# Shaping a minibinder for a DUF6455 protein

This site poses a problem of mixed chemistry: aromatic and aliphatic side chains lie exposed among arginines and acidic residues. A binder has to cover the greasy parts while accommodating the charges around them. The target is a DUF6455 domain-containing protein from Rhodobacterales, and the binder is a helical protein of 68 residues.

Target sequence: MHSLGNPIKHFWLVQDMARSTGVDLAQARRDGRLSPEDWSAMVTRCRGCQWTEGCEHWLDANKQGADAEVPPGCANRAVFDRLRETV

Starting binder: SYLKMLDEFVAQLKERAEKSKNPKEVVDDLEFFRDYIINIIINASGVSESELRSMLSQFEAKIDKMLQ

Computed backbone of the complex, before any changes:
């Protein structure tokens, strides 16, 4: 299967991942560190992720924190790591 | 359709807003979803400017109703 995942599901996965790992996407946008194009690419990349079920389980386990390390299976790991480093 | 997708998002955002006491998060989610949906529509073939304006107008109306 090569179709992209559901856009709304993956929208929420990206938002939840950011919140669990301490990445403030809104601040990154205000600072010019996350362009609208970068944001759209993050969601589309998540929609192509092969680790969606693992991501959902990880997020369920990490809801309470805001400082978890980005899991290595996340398709957006490099972007999240970049955004975290500029705090 | 895109209208069906917008209805689904509004329902999910409403559920999250009821659990959240932080209105800033709700506003952030709305803005990020709007940016993503605009990108999807712009990149889709066969969607006219008038269809885009109609969908965005309906989305804004649904959001206004939810925030009341």
């Amino acid at each position: 299967m090569h179709s992209l995942g559901n856009p709304i599901k993956h929208f929420w996965l990206v938002q939840d991942m950011a919140r669990s790992t301490g990445v403030d996407l809104a601040q990154a946008r205000r600072d010019g560190r996350l362009s609208p194009e970068d944001w759209s690419a993050m969601v589309t990349r998540c929609r192509g992720c092969q680790w969606t079920e693992g991501c959902e389980h990880w997020l369920d386990a990490n809801k309470q924190g805001a400082d978890a390390e980005v899991p290595p299976g996340c398709a957006n790991r490099a972007v999240f790591d970049r955004l975290r480093e500029t705090v | 359709s895109y209208l069906k997708m917008l209805d689904e998002f509004v329902a999910q955002l409403k559920e999250r807003a009821e659990k959240s006491k932080n209105p800033k998060e709700v506003v952030d989610d709305l803005e990020f979803f709007r940016d993503y949906i605009i990108n999807i529509i712009i990149n889709a073939s066969g969607v006219s400017e008038s269809e885009l304006r109609s969908m965005l107008s309906q989305f804004e109306a649904k959001i206004d109703k939810m925030l009341q």

At the outset, the binder's first helix lies over target Pro7, Ile8 and Trp12, while its second runs past target Arg19, Phe11, Trp39 and Ser40. Each trial alters the best design so far, called the parent sequence, and is compared with it. All structures and binding outcomes here are computed, not measured, and may be mistaken.

1. Two changes come together on the second helix: glutamate 25 to arginine and phenylalanine 32 to methionine. Glu25 forms a salt bridge with target Arg19, while Phe32 nestles among target Phe11, Leu25, Ala26, Arg29 and Trp39. Predicted binding is stronger, and both changes are kept. Met32 retains those neighbours and adds target Gln15, and binder Lys24 now pairs with target Asp24. A flexible side chain may suit this pocket better than a ring, although neither change is tested alone. Arg25 puts like charges side by side, hardly an obvious benefit.

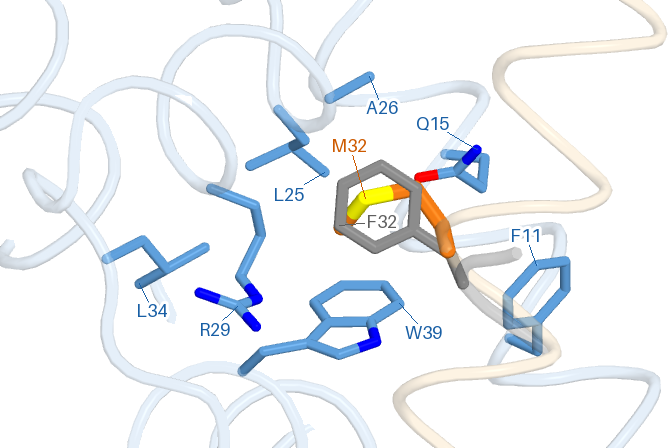
Phenylalanine 32 to methionine near target Phe11, Gln15 and Trp39, with the old side chain gray, the new one orange and target residues blue. Only one of the repeated predictions is pictured each time, with dashes for its possible hydrogen bonds; the discussion ignores those that don't recur across predictions.

2. Next is aspartate 29 to serine. Asp29 touches target Trp12, hydrogen bonds to Gln15 and makes a salt bridge with Arg19. The design ranks about the same, so the parent sequence stands. Ser29 keeps only the Trp12 contact, suggesting that the polar links gain little over interactions with water.

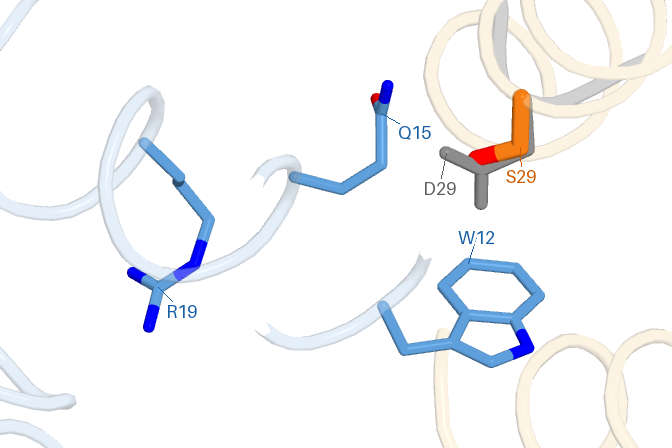
Aspartate 29 to serine, with target Trp12, Gln15 and Arg19.

3. This trial combines arginine 25 to phenylalanine with methionine 32 to phenylalanine. Arg25 lies against target Arg19, and Met32 fills the pocket between target Phe11 and Trp39. The pair is predicted to impair binding and is dropped. Phe25 still meets Arg19, adding a backbone hydrogen bond, but Phe32 misses target Gln15. Binder Lys24 and Asp28 also lose their salt bridges to target Asp24 and Arg30. The rigid ring at 32 may seat the helix less well, though either change could be responsible.

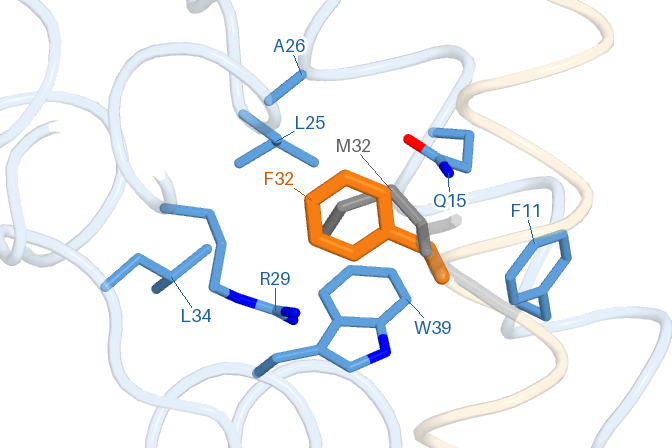
Methionine 32 to phenylalanine among target Phe11, Gln15, Leu25 and Trp39.

4. Now comes arginine 25 to tyrosine alone, replacing the positive charge that rests against target Arg19. Predicted binding is essentially unchanged, and Arg25 stays. Tyr25 leans on Arg19 and makes a backbone hydrogen bond to it. Since this position accepts a ring, suspicion for the previous result shifts toward Phe32.

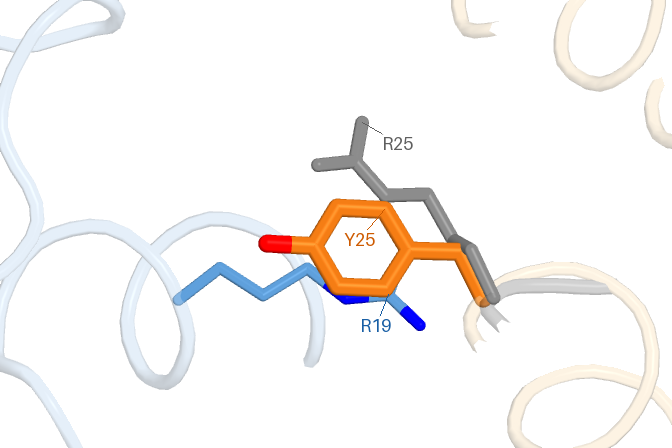
Arginine 25 to tyrosine beside target Arg19.

5. On the third helix, the change is leucine 56 to methionine. Leu56 has no lasting contact with the target. The variant ranks better and becomes the parent sequence. Met56 makes no steady contact either, so the interface offers no explanation. An effect on how the binder's own helices fit together is one possibility.

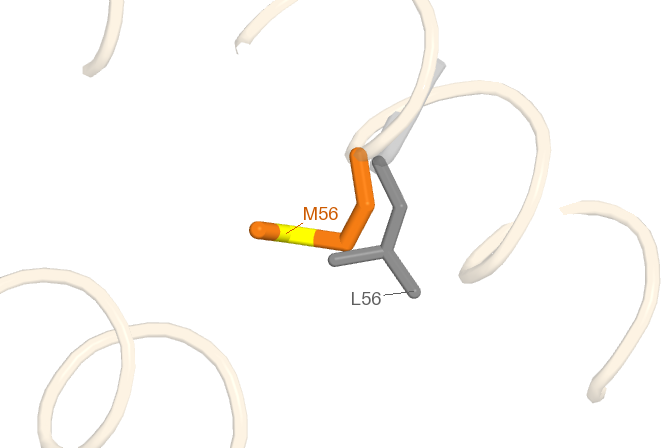
Leucine 56 to methionine, with no target residue near enough to draw.

6. Asparagine 39 to tyrosine arrives with serine 45 to glycine. Asn39 touches and hydrogen bonds to target Ser40, whereas Ser45 sits in a loop without steady target contact. Together they are expected to enhance affinity, and both carry forward. Tyr39 gives up the hydrogen bond but spreads across target Pro36, Glu37 and Ser40. Aromatic rings often sit well against proline, and Gly45, still clear of the target, may ease the turn. Their contributions cannot be separated.

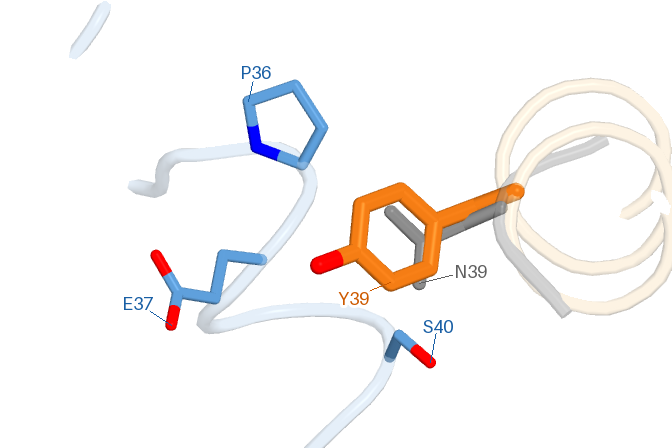
Asparagine 39 to tyrosine, with target Pro36, Glu37 and Ser40.

7. Aspartate 35 to tyrosine alters the second-helix residue that forms a salt bridge with target Arg29. Predicted binding is weaker, so Asp35 remains. Tyr35 rests on Arg29 but cannot balance its charge. The far side of the interface shifts too: binder Met5 and Glu8 lose target Ile8, which binder Met55 and Gln58 touch instead. The salt bridge may help hold the binder's orientation.

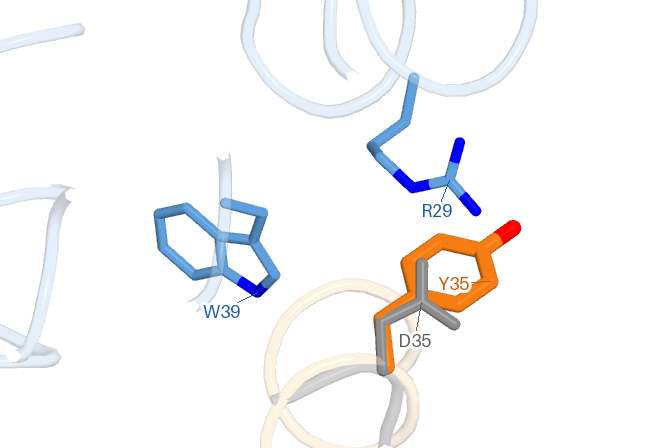
Aspartate 35 to tyrosine near target Arg29 and Trp39.

8. On the first helix, the trial is arginine 16 to phenylalanine. Arg16 lies against target Trp12 and forms a salt bridge with Asp16, despite the nearby positive charge of target Arg19. This design ranks far worse and is set aside. Phe16 finds no steady partner, and binder Leu13 also loses Trp12. Arginine probably does two jobs here, covering the indole ring while its tip reaches a carboxylate.

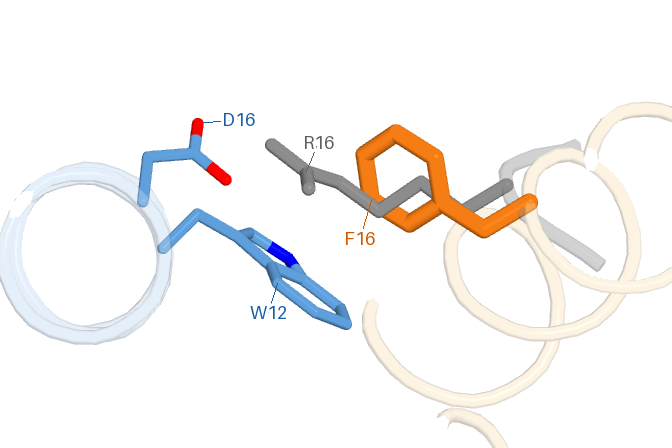
Arginine 16 to phenylalanine, with target Trp12 and Asp16.

9. Glutamine 12 to methionine is paired with methionine 32 to isoleucine. Gln12 touches and hydrogen bonds to target Trp12, and Met32 occupies the pocket by target Phe11. There is little difference in predicted binding, and neither change is adopted. Met12 covers Trp12 without the hydrogen bond. Ile32 loses target Gln15 and Arg29 but keeps Phe11, Leu25, Ala26 and Trp39. Unless the changes offset each other, nonpolar coverage seems to be what counts at both positions.

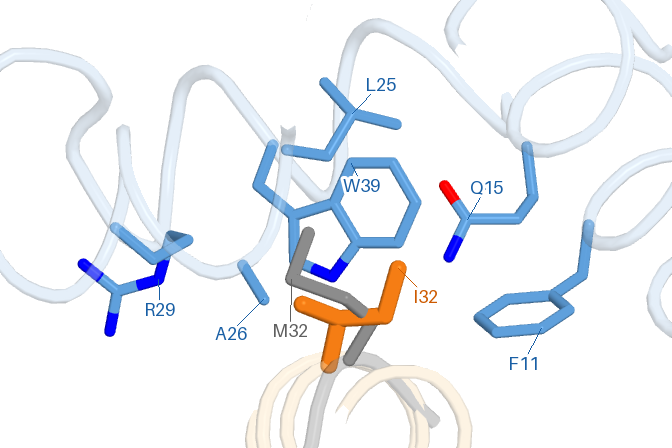
Methionine 32 to isoleucine among target Phe11, Leu25, Ala26 and Trp39.

10. Near the binder's N terminus, the changes are methionine 5 to glutamine and glutamate 8 to glycine. Both original residues touch target Ile8, and Met5 also meets Pro7. The combination is expected to reduce affinity and is not kept. Neither replacement holds a target contact, binder Phe9 loses target Phe11 and Trp12, and the third helix meets Ile8 instead. Lost hydrophobic cover could explain this, as could glycine's tendency to loosen a helix.

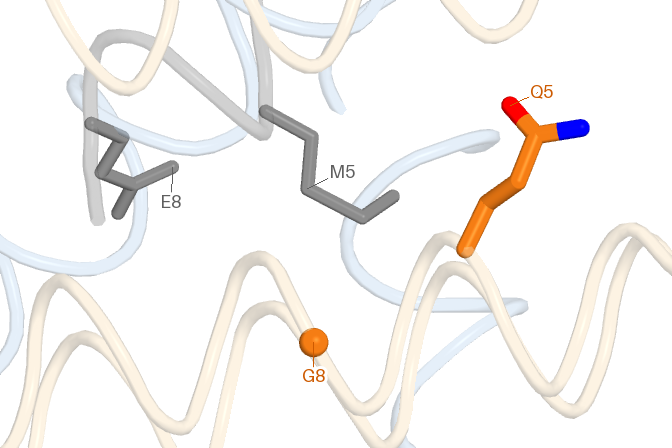
Methionine 5 to glutamine and glutamate 8 to glycine, with the old binder overlaid on the new pose and no target residue near enough to draw.

11. Tyrosine 36 to valine shrinks a second-helix side chain that touches target Pro7, Trp39, Ser40 and Val43. The ranking holds about level, leaving the parent sequence in place. Val36 keeps all of these but Pro7 and gains target Phe11, while binder Ile40 takes over the Pro7 contact. A smaller hydrophobic group apparently suffices when a neighbour can fill in.

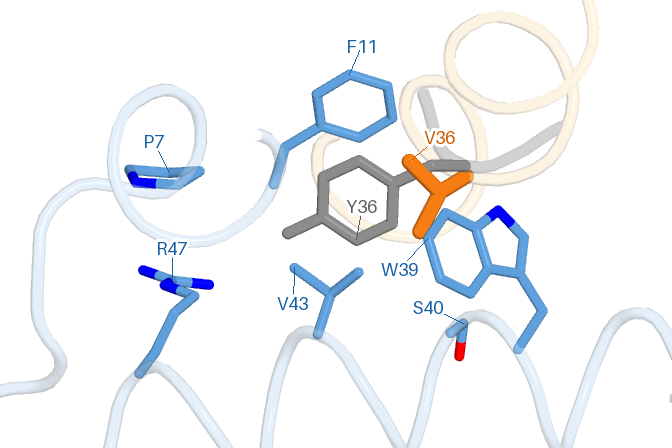
Tyrosine 36 to valine, with target Pro7, Phe11, Trp39, Ser40 and Val43.

12. Arginine 16 to threonine goes in with phenylalanine 33 to isoleucine. Arg16 engages target Trp12 and Asp16, while Phe33, on the second helix, covers target Ile8 and Phe11. Predicted binding is much weaker, and both changes are discarded. Thr16 has no steady contact, and binder Leu13 again loses Trp12. Ile33 keeps Phe11 but trades Ile8 for Trp12. Given trial 8, losing Arg16 might be enough, so the cost of Ile33 is uncertain.

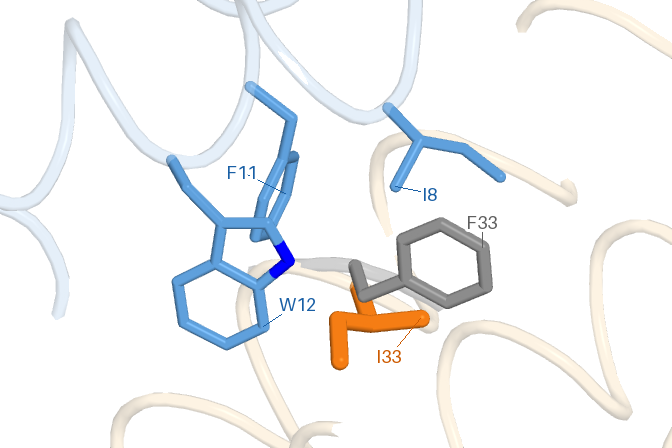
Phenylalanine 33 to isoleucine near target Ile8, Phe11 and Trp12.

13. Methionine 5 to glutamine returns, now with phenylalanine 33 to methionine. Met5 rests on target Pro7 and Ile8, and Phe33 on Ile8 and Phe11. These changes are predicted to impair binding severely, so the parent sequence stands. Gln5 only grazes Ile8, and Met33 leaves it for target Trp12 while keeping Phe11. Binder Phe9 and Gln12 move onto Ile8, but apparently cannot compensate. The drop exceeds that in trial 10, hinting that the ring at 33 matters without isolating it.

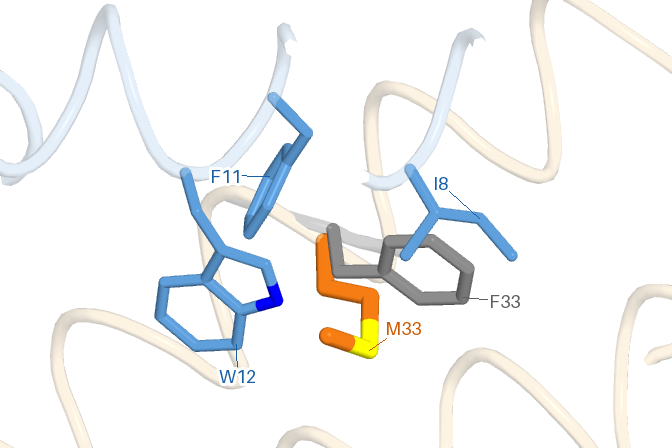
Phenylalanine 33 to methionine near target Ile8, Phe11 and Trp12.

14. Two neighbours are trimmed: glutamate 31 to alanine and methionine 32 to alanine. Glu31 forms a salt bridge with target Arg30, and Met32 reaches across its pocket to target Leu25 and Ala26. The result ranks worse and goes no further. Ala31 loses the bridge, while Ala32 retains only target Phe11 and Trp39, including the backbone hydrogen bond to Trp39. An underfilled pocket is a plausible cause, though the lost charge pair may contribute.

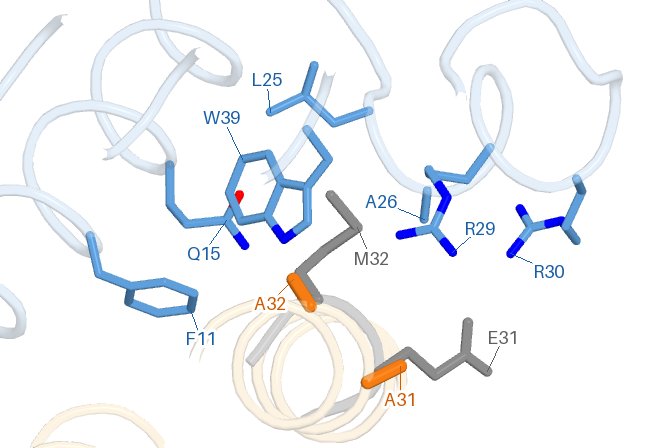
Methionine 32 to alanine and glutamate 31 to alanine, with target Phe11, Leu25, Arg30 and Trp39.

15. Isoleucine 40 to phenylalanine enlarges a second-helix residue that just brushes target Ser40. No clear effect on affinity is predicted, and Ile40 stays. Phe40 reaches target Pro7, but binder Met5 and Tyr36 already touch that proline, so further cover may add little.

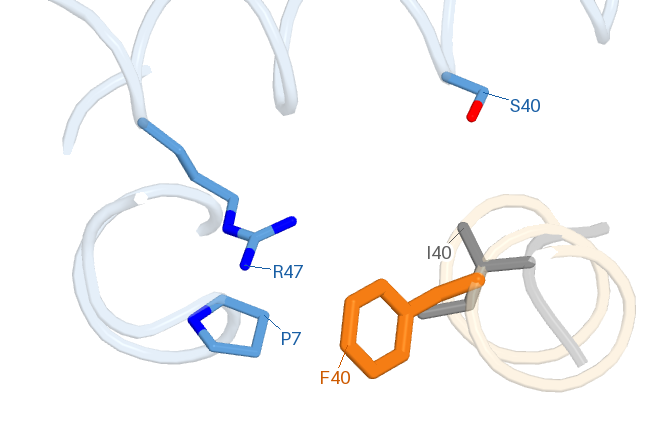
Isoleucine 40 to phenylalanine, with target Pro7, Ser40 and Arg47.

16. Phenylalanine 9 to tyrosine adds a hydroxyl to a first-helix ring lying against target Phe11 and Trp12. The change is expected to reduce affinity and is left out. Tyr9 keeps both contacts and adds target Ile8, so the contacts alone do not explain the loss. Placing a hydroxyl in greasy surroundings without a hydrogen-bond partner may be costly.

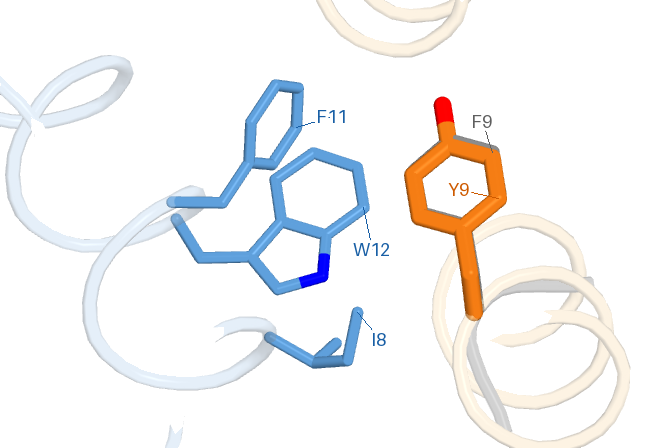
Phenylalanine 9 to tyrosine beside target Ile8, Phe11 and Trp12.

The best design overall is the one from trial 6, carrying Arg25, Met32, Tyr39, Gly45 and Met56. It ranks far better than the starting binder, and its interface is predicted with confidence.

Final binder: SYLKMLDEFVAQLKERAEKSKNPKRVVDDLEMFRDYIIYIIINAGGVSESELRSMMSQFEAKIDKMLQ

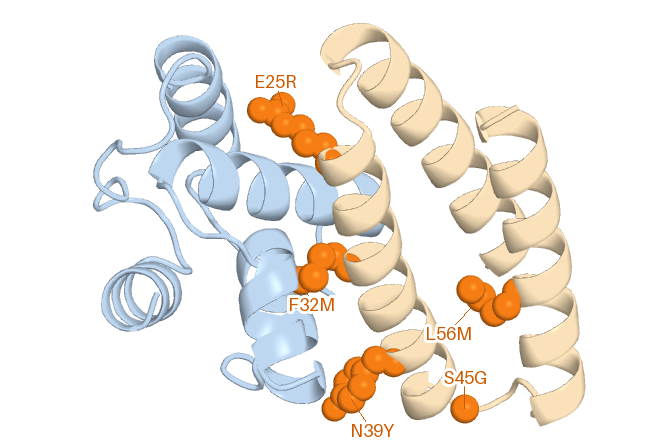
The whole final complex, with the target pale blue, the binder pale orange and side chains that differ from the start as orange spheres.

The predictions favor a hydrophobic centre over target Pro7, Ile8, Phe11 and Trp12, supplied by binder Met5, Phe9 and Phe33. They also favor a medium-sized aliphatic side chain at binder position 32, in the pocket by target Leu25 and Trp39. The clearest charge preferences are binder Arg16, spanning target Trp12 and Asp16, and binder Asp35, facing target Arg29. Tyr39 over target Pro36, Gly45 in the loop and Met56 away from the interface are worth retaining, though only Met56 is tested alone.

Binder positions 25, 29, 36 and 40 tolerate some variation. The changes to avoid, by these predictions, are replacing Arg16 or Asp35 and adding a hydroxyl to Phe9. Paired changes also argue, less firmly, against a polar residue at 5, losing the ring at 33, and either a ring or a very small side chain at 32.